Antibody recognition of a Bacteroidota helix-turn-helix regulator

The antibody Fv examined here covers a largely polar, helical surface of a helix-turn-helix transcriptional regulator from Bacteroidota. Its heavy chain lies against acidic and amide side chains, and its light chain over a neighbouring loop and the helices beyond. All structures and binding effects are computed, and none is measured.

Target: MNDKAYTKWEEMSDKSLLDTIGDFIQSHRLTQNKTQNQVAKDAGISRSTLSLLERGEKVRIDSLIQVLRVLHLLYIMDVFKIQQEISPIEYAKIKKKQRKQASHPKSKNNKKTDVEW

Starting Fv: VH: DVQLQESGPSLVKPSQTLSLTCSVTGDSIKIHYWSWIRKFPGNRLEYMGYVKRSGWTFYNPSLKSRISITRDTSKNQYYLDLNSVTTEDTATYYCANLDDGYWGQGTLVTVSA VL: DIVLTQSPATLSVTPGNSVSLSCRASQSIDDDLHWYQQKSHESPRLLIKYASELESGIPSRFRGRGRGTRFRLSINSVETEDFGMYFCQQDALGVATFGGGTKLEIK

The prefixes H: and L: mark the heavy and light chains, and unprefixed residues belong to the target. Numbering is sequential along each chain. Each mutant is built on, and compared with, the running best, initially the starting Fv.

Consider H:Tyr50Gln/H:Phe58Tyr in CDR-H2, where H:Tyr50 hydrogen-bonds to Gln26 and H:Phe58 rests against Leu30. The pair is predicted to worsen binding greatly, and the mutant has no reliable pose. The shorter glutamine may fail to reach Gln26, though the two mutations cannot be separated.

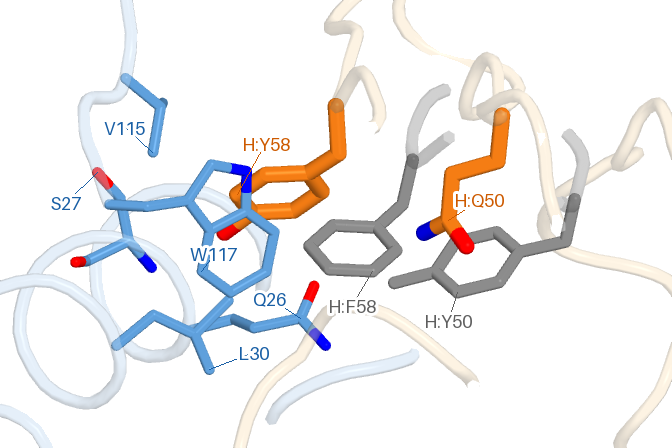
H:Tyr50Gln/H:Phe58Tyr near Gln26 and Leu30, with old side chains gray, new ones orange and target residues blue. Dashes in these pictures mark polar contacts in a single prediction; the description keeps to bonds found in a majority of the models.

The L:Asp30Ser/L:Tyr50Ile mutant replaces an aspartate that hydrogen-bonds and packs with Asn37, and a tyrosine lying against Arg47. Its modelled binding is weaker than that of the running best. The serine only grazes Asn37, the isoleucine finds no lasting partner, and H:His32 loses contacts with Arg55 and Glu57. A branched aliphatic group probably substitutes poorly for a ring beside arginine.

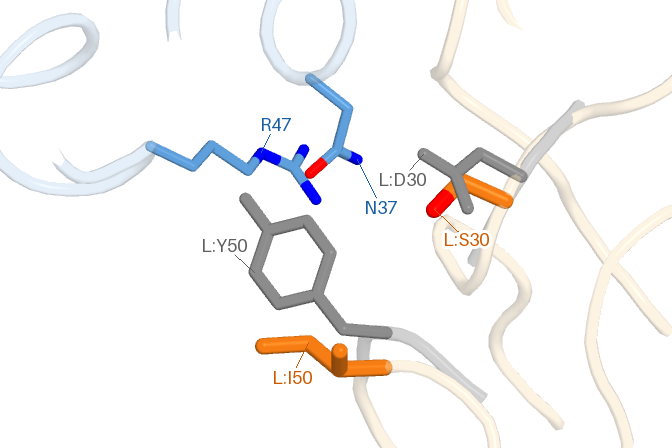
L:Asp30Ser/L:Tyr50Ile with Asn37 and Arg47.

H:Lys52Arg/H:Ser54Arg/L:Asp32Glu alters a busier set of contacts. H:Lys52 forms a salt bridge with Asp23 and hydrogen-bonds to Gln26 and the Glu54 backbone. H:Ser54 touches Asp19 and hydrogen-bonds to Asp23, while L:Asp32 pairs with Arg47. Predicted binding is judged far worse, and no dependable pose emerges. Serine to arginine, the largest change in size, is a plausible suspect.

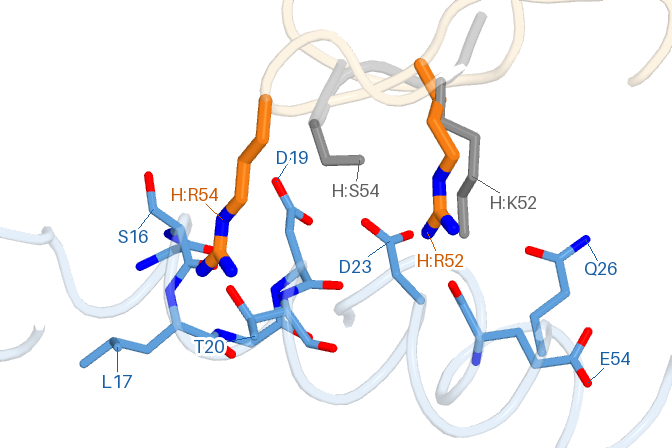
H:Lys52Arg/H:Ser54Arg superposed on the earlier design's pose, near Asp19, Asp23, Gln26 and Glu54.

H:Tyr50Arg/H:Lys52Arg/L:Asp32Glu repeats two of those mutations and also replaces the tyrosine bonded to Gln26. This mutant is expected to bind more tightly, and becomes the running best. H:Arg50 keeps the bond to Gln26, and H:Arg52 retains the lysine's partners while adding packing against Asp23. L:Glu32 leaves Arg47 to pack on Asn37 and hydrogen-bond to its side chain and backbone.

Elsewhere, L:Tyr50 gains a hydrogen bond to Arg47 and L:Ala92 meets Thr35, while H:Tyr33 releases Gln26 and L:Asp31 loses its salt bridge to Arg47. Guanidinium groups, rich in hydrogen-bond donors, plausibly suit this acid and amide patch, although no single mutation can be credited.

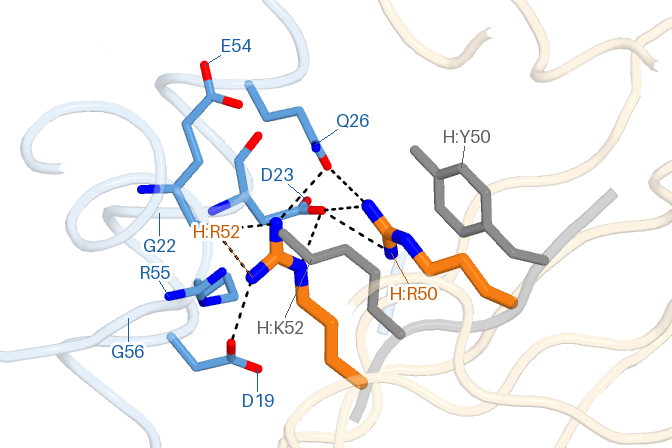
H:Tyr50Arg/H:Lys52Arg among Asp23, Gln26 and Glu54.

H:Arg50Asn/L:Gln27Leu changes the new partner of Gln26 and a CDR-L1 glutamine with no stable target contact. In summary, the prediction is a large setback, with no trustworthy pose. Like glutamine earlier, asparagine may be too short to bridge from H:50 to Gln26.

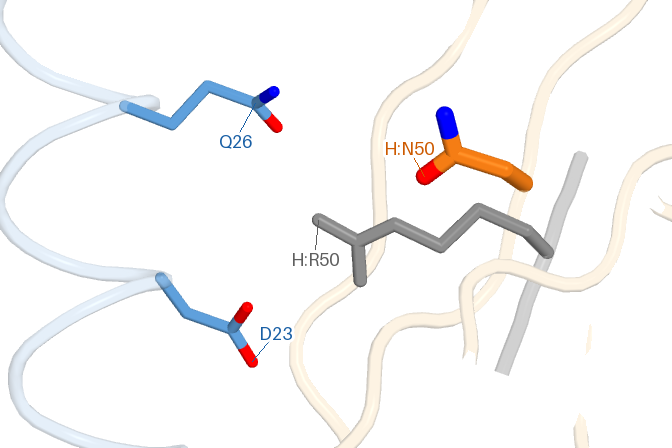
H:Arg50Asn with Asp23 and Gln26.

H:Lys30Asn/H:Arg50Tyr/L:Glu32Asp replaces a lysine that has no steady contact and reverts the residues bonded to Gln26 and Asn37. Scoring suggests much poorer binding. H:Asn30 stays unengaged and H:Tyr50 still bonds to Gln26. L:Asp32 bonds to Asn37 and regains Arg47, but lacks the glutamate's backbone bond and packing, and L:Ala92 loses Thr35. Keeping H:Arg52 therefore seems insufficient to preserve the gain.

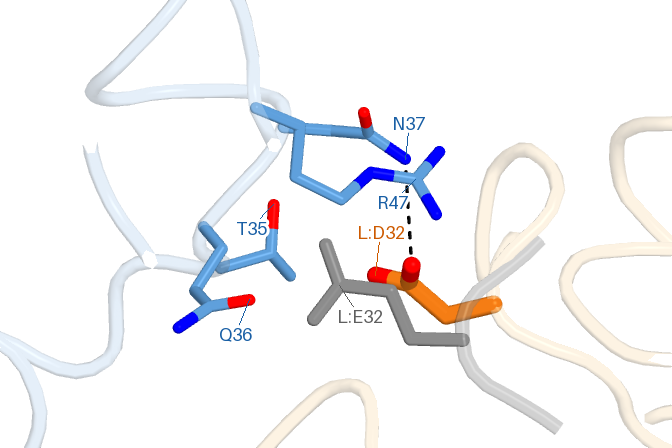
L:Glu32Asp with Thr35, Gln36, Asn37 and Arg47.

Consider next H:Ile29Val/L:Asp30Tyr/L:Glu32Arg. H:Ile29 brushes Lys15, L:Asp30 packs against Asn37, and L:Glu32 hydrogen-bonds to it. Computed binding falls sharply, and the Fv cannot be placed with confidence. Arginine at L:32 would remove an acceptor for the Asn37 backbone and put positive charge near Arg47, and the bulky tyrosine may add crowding.

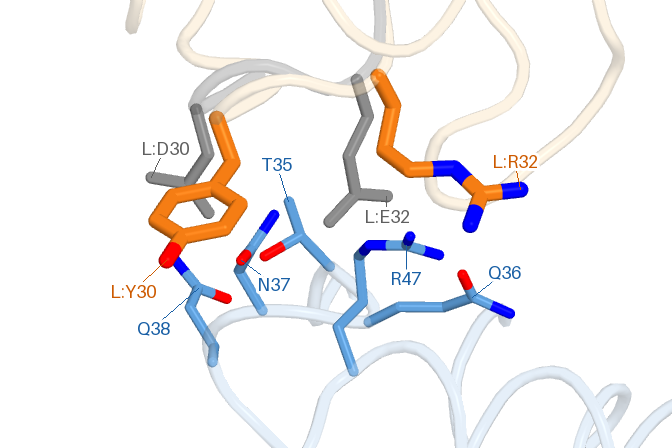
L:Asp30Tyr/L:Glu32Arg superposed on the earlier design's pose, near Asn37, Gln38 and Arg47.

H:Ser54Arg is now assessed alone, at a serine with no persistent target contact in the running best. Predicted binding is far weaker, and the pose is unresolved. This mutation is thus sufficient for a large loss, and probably explains the earlier one that included it. Despite the nearby target acids, there may be too little room for arginine.

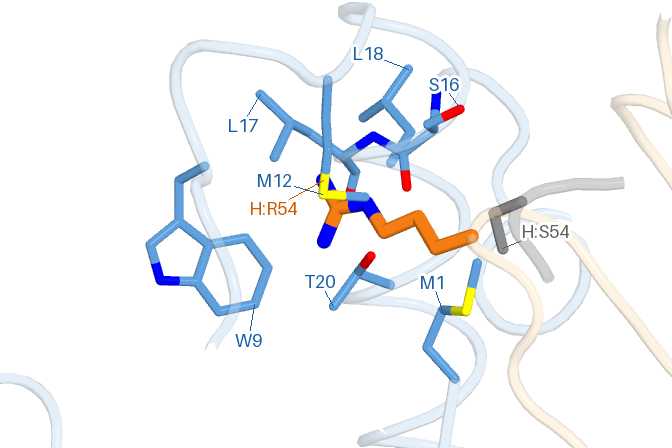
H:Ser54Arg superposed on the earlier design's pose, near Ser16, Leu17, Leu18 and Thr20.

In H:Tyr33Asn/H:Asp99Tyr, the original tyrosine no longer holds the target steadily, and the CDR-H3 aspartate lies just within reach of Arg55. Modelled binding is judged much worse, with no convincing pose. Replacing an acid near Arg55 with a large ring could cost both charge complementarity and space, but the contacts do not settle the cause.

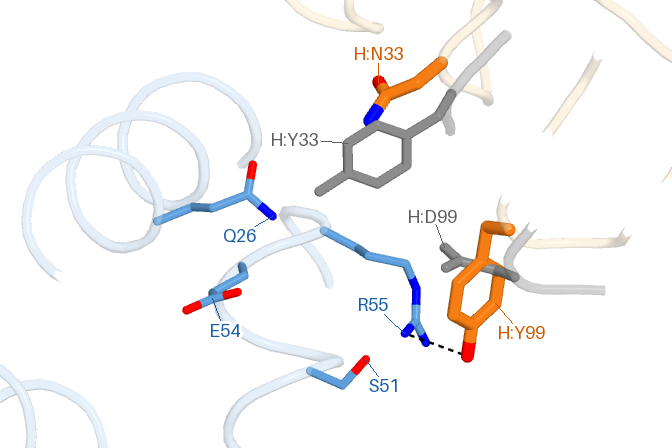
H:Tyr33Asn/H:Asp99Tyr with Gln26, Glu54 and Arg55.

H:Phe58Leu/L:Ala92Arg/L:Gly94Arg replaces a phenylalanine now lacking steady contact and two small CDR-L3 residues. L:Ala92 packs against Thr35 and bonds through its backbone to Arg29, and L:Gly94 skims Leu30. The mutant is expected to bind far less tightly. H:Leu58 grazes Leu30, and the arginines lie against Thr35 and Leu30, respectively.

H:Asp99 and L:Asp31 gain salt bridges to Arg55 and Arg47, but the Arg29 bond disappears, along with a bond from L:Glu32 to Asn37, that from L:Tyr50 to Arg47, and the packing of L:Leu93 on Thr35. The arginines probably disturb the light chain's fit.

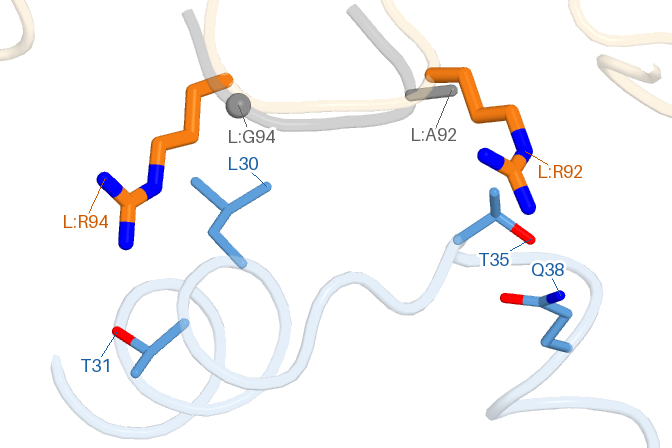
L:Ala92Arg/L:Gly94Arg with Leu30, Thr31, Thr35 and Gln38.

H:Gly55Asn/H:Phe58Tyr/L:Asp30Ser changes two CDR-H2 residues without lasting target contacts and the aspartate packed against Asn37. The computed result is a setback. Both heavy-chain positions remain unengaged, while L:Ser30 keeps the packing and hydrogen-bonds to Thr35. The H:Ser54 backbone also gains a bond to Asp19, and L:Glu32 meets Thr35. These added contacts leave the loss unexplained.

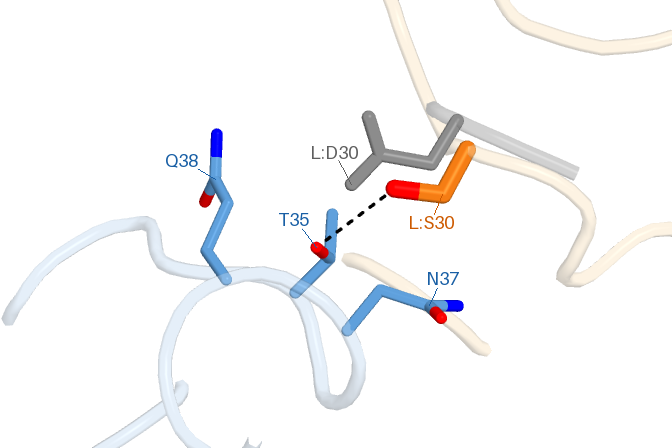
L:Asp30Ser with Thr35, Asn37 and Gln38.

L:Gln27Asn/L:Glu32Asn shortens both the non-contacting glutamine and the glutamate bonded to Asn37. Scoring suggests far poorer binding. L:Asn27 stays clear of the target, L:Asn32 only brushes Thr35, Gln36 and Asn37, and L:Tyr50 loses its bond to Arg47. Taken with the aspartate and arginine mutants, this suggests that L:32 benefits from both length and negative charge.

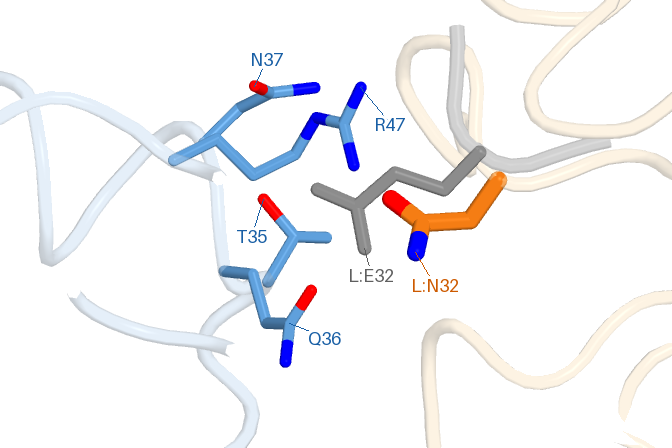
L:Glu32Asn with Thr35, Gln36, Asn37 and Arg47.

Consider H:Arg50Gly/L:Leu93Lys, which replaces the partner of Gln26 and a leucine lying across Asn33, Lys34 and Thr35. Predicted binding worsens greatly. The glycine makes no stable contact, and the lysine keeps Asn33 and Thr35 but loses Lys34, perhaps through repulsion. The pose shifts: H:Arg53 and H:Ser54 find new contacts, while H:His32 loses its packing on Arg55 and H:Arg52 its bond to Glu54. Either mutation could loosen the register.

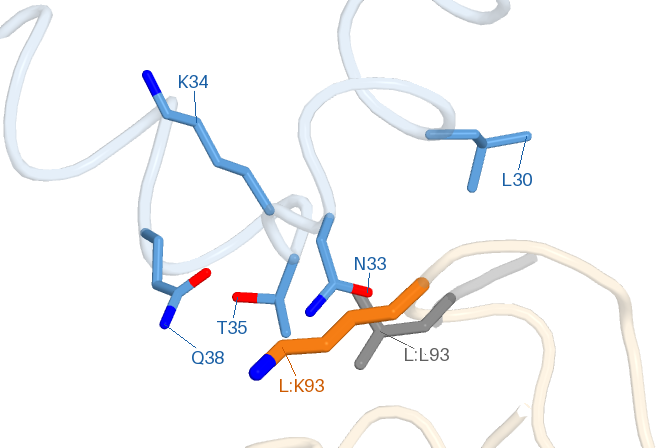
L:Leu93Lys with Asn33, Lys34 and Thr35.

H:Phe58Leu is assessed by itself, at a position with no steady target contact. Its modelled binding is stronger, and it becomes the running best. The leucine is no more engaged than the ring, so the contacts offer no explanation. The result does point to the CDR-L3 arginines as the likely liability in the earlier mutant containing this leucine.

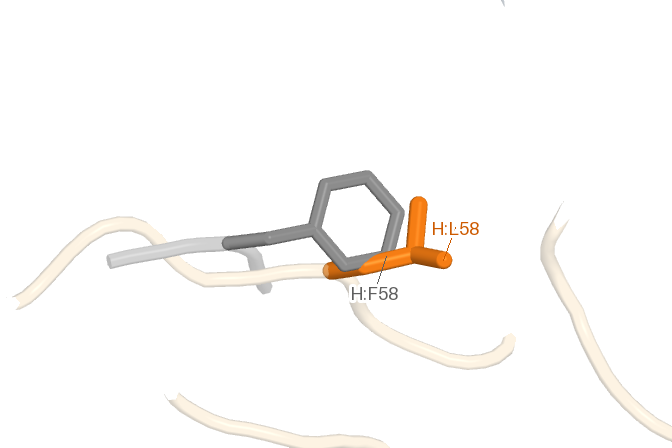
H:Phe58Leu, with no target residue close enough to be drawn.

H:Ile29Glu/H:Tyr33Glu introduces acids at two CDR-H1 positions, neither in lasting contact with the target. Predicted binding is judged better, and both are carried forward. H:Glu29 hydrogen-bonds to Lys15 through its own backbone, H:Glu33 has no stable partner, and H:Arg52 loses its packing on Asp23. Negative charge may complement Lys15 and Arg55 at a distance, but neither glutamate forms a salt bridge with the target, and their contributions are not separated.

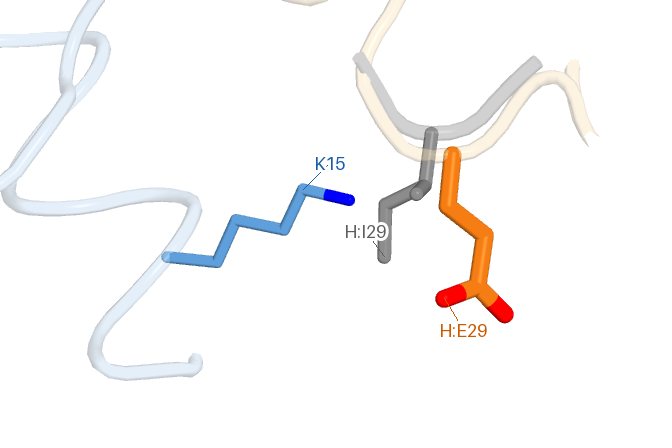
H:Ile29Glu with Lys15.

This mutant is the best overall, with a confidently modelled interface and far better predicted binding than the starting Fv. It carries H:Ile29Glu/H:Tyr33Glu/H:Tyr50Arg/H:Lys52Arg/H:Phe58Leu/L:Asp32Glu.

Final Fv: VH: DVQLQESGPSLVKPSQTLSLTCSVTGDSEKIHEWSWIRKFPGNRLEYMGRVRRSGWTLYNPSLKSRISITRDTSKNQYYLDLNSVTTEDTATYYCANLDDGYWGQGTLVTVSA VL: DIVLTQSPATLSVTPGNSVSLSCRASQSIDDELHWYQQKSHESPRLLIKYASELESGIPSRFRGRGRGTRFRLSINSVETEDFGMYFCQQDALGVATFGGGTKLEIK

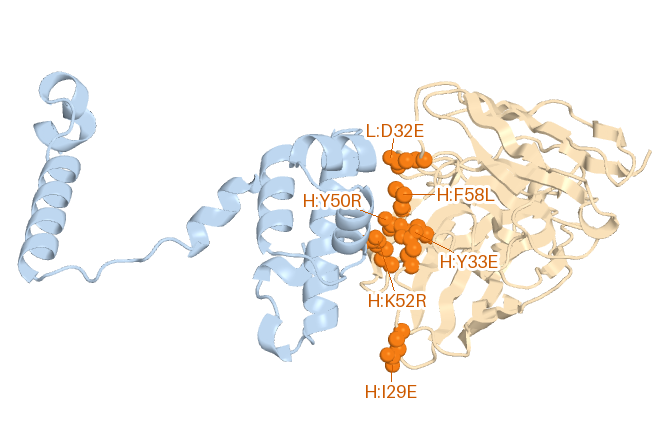
The final complex, with the target pale blue, the Fv pale orange and the side chains that differ from the start as orange spheres.

On the heavy chain, the predictions favor long hydrogen-bond donors facing the target's acids and amides: arginine at H:50 for Gln26, and at H:52 for Asp23 and the Glu54 backbone. H:Arg53 pairs with Asp19, the small H:Ser54 bonds to Asp23, H:Trp56 covers Asp23, Gln26 and Ser27, and H:His32 rests on Arg55. Leucine is preferred to phenylalanine at H:58, and glutamates at H:29 and H:33 are favored as a pair.

On the light chain, they favor acids around Asn37, notably a glutamate at L:32 that reaches the backbone of Gln36 and Asn37, together with tyrosine at L:50 against Arg47. In CDR-L3, they favor leucine at L:93 across Asn33 to Thr35, flanked by small residues.

The clearest change to avoid is arginine at H:54. Short side chains at H:50, shorter or basic ones at L:32, and basic residues at L:92 to L:94 also appear unfavorable, though each is seen only in combination. Overall, the predictions favor side chains whose length, as well as charge, fits the site.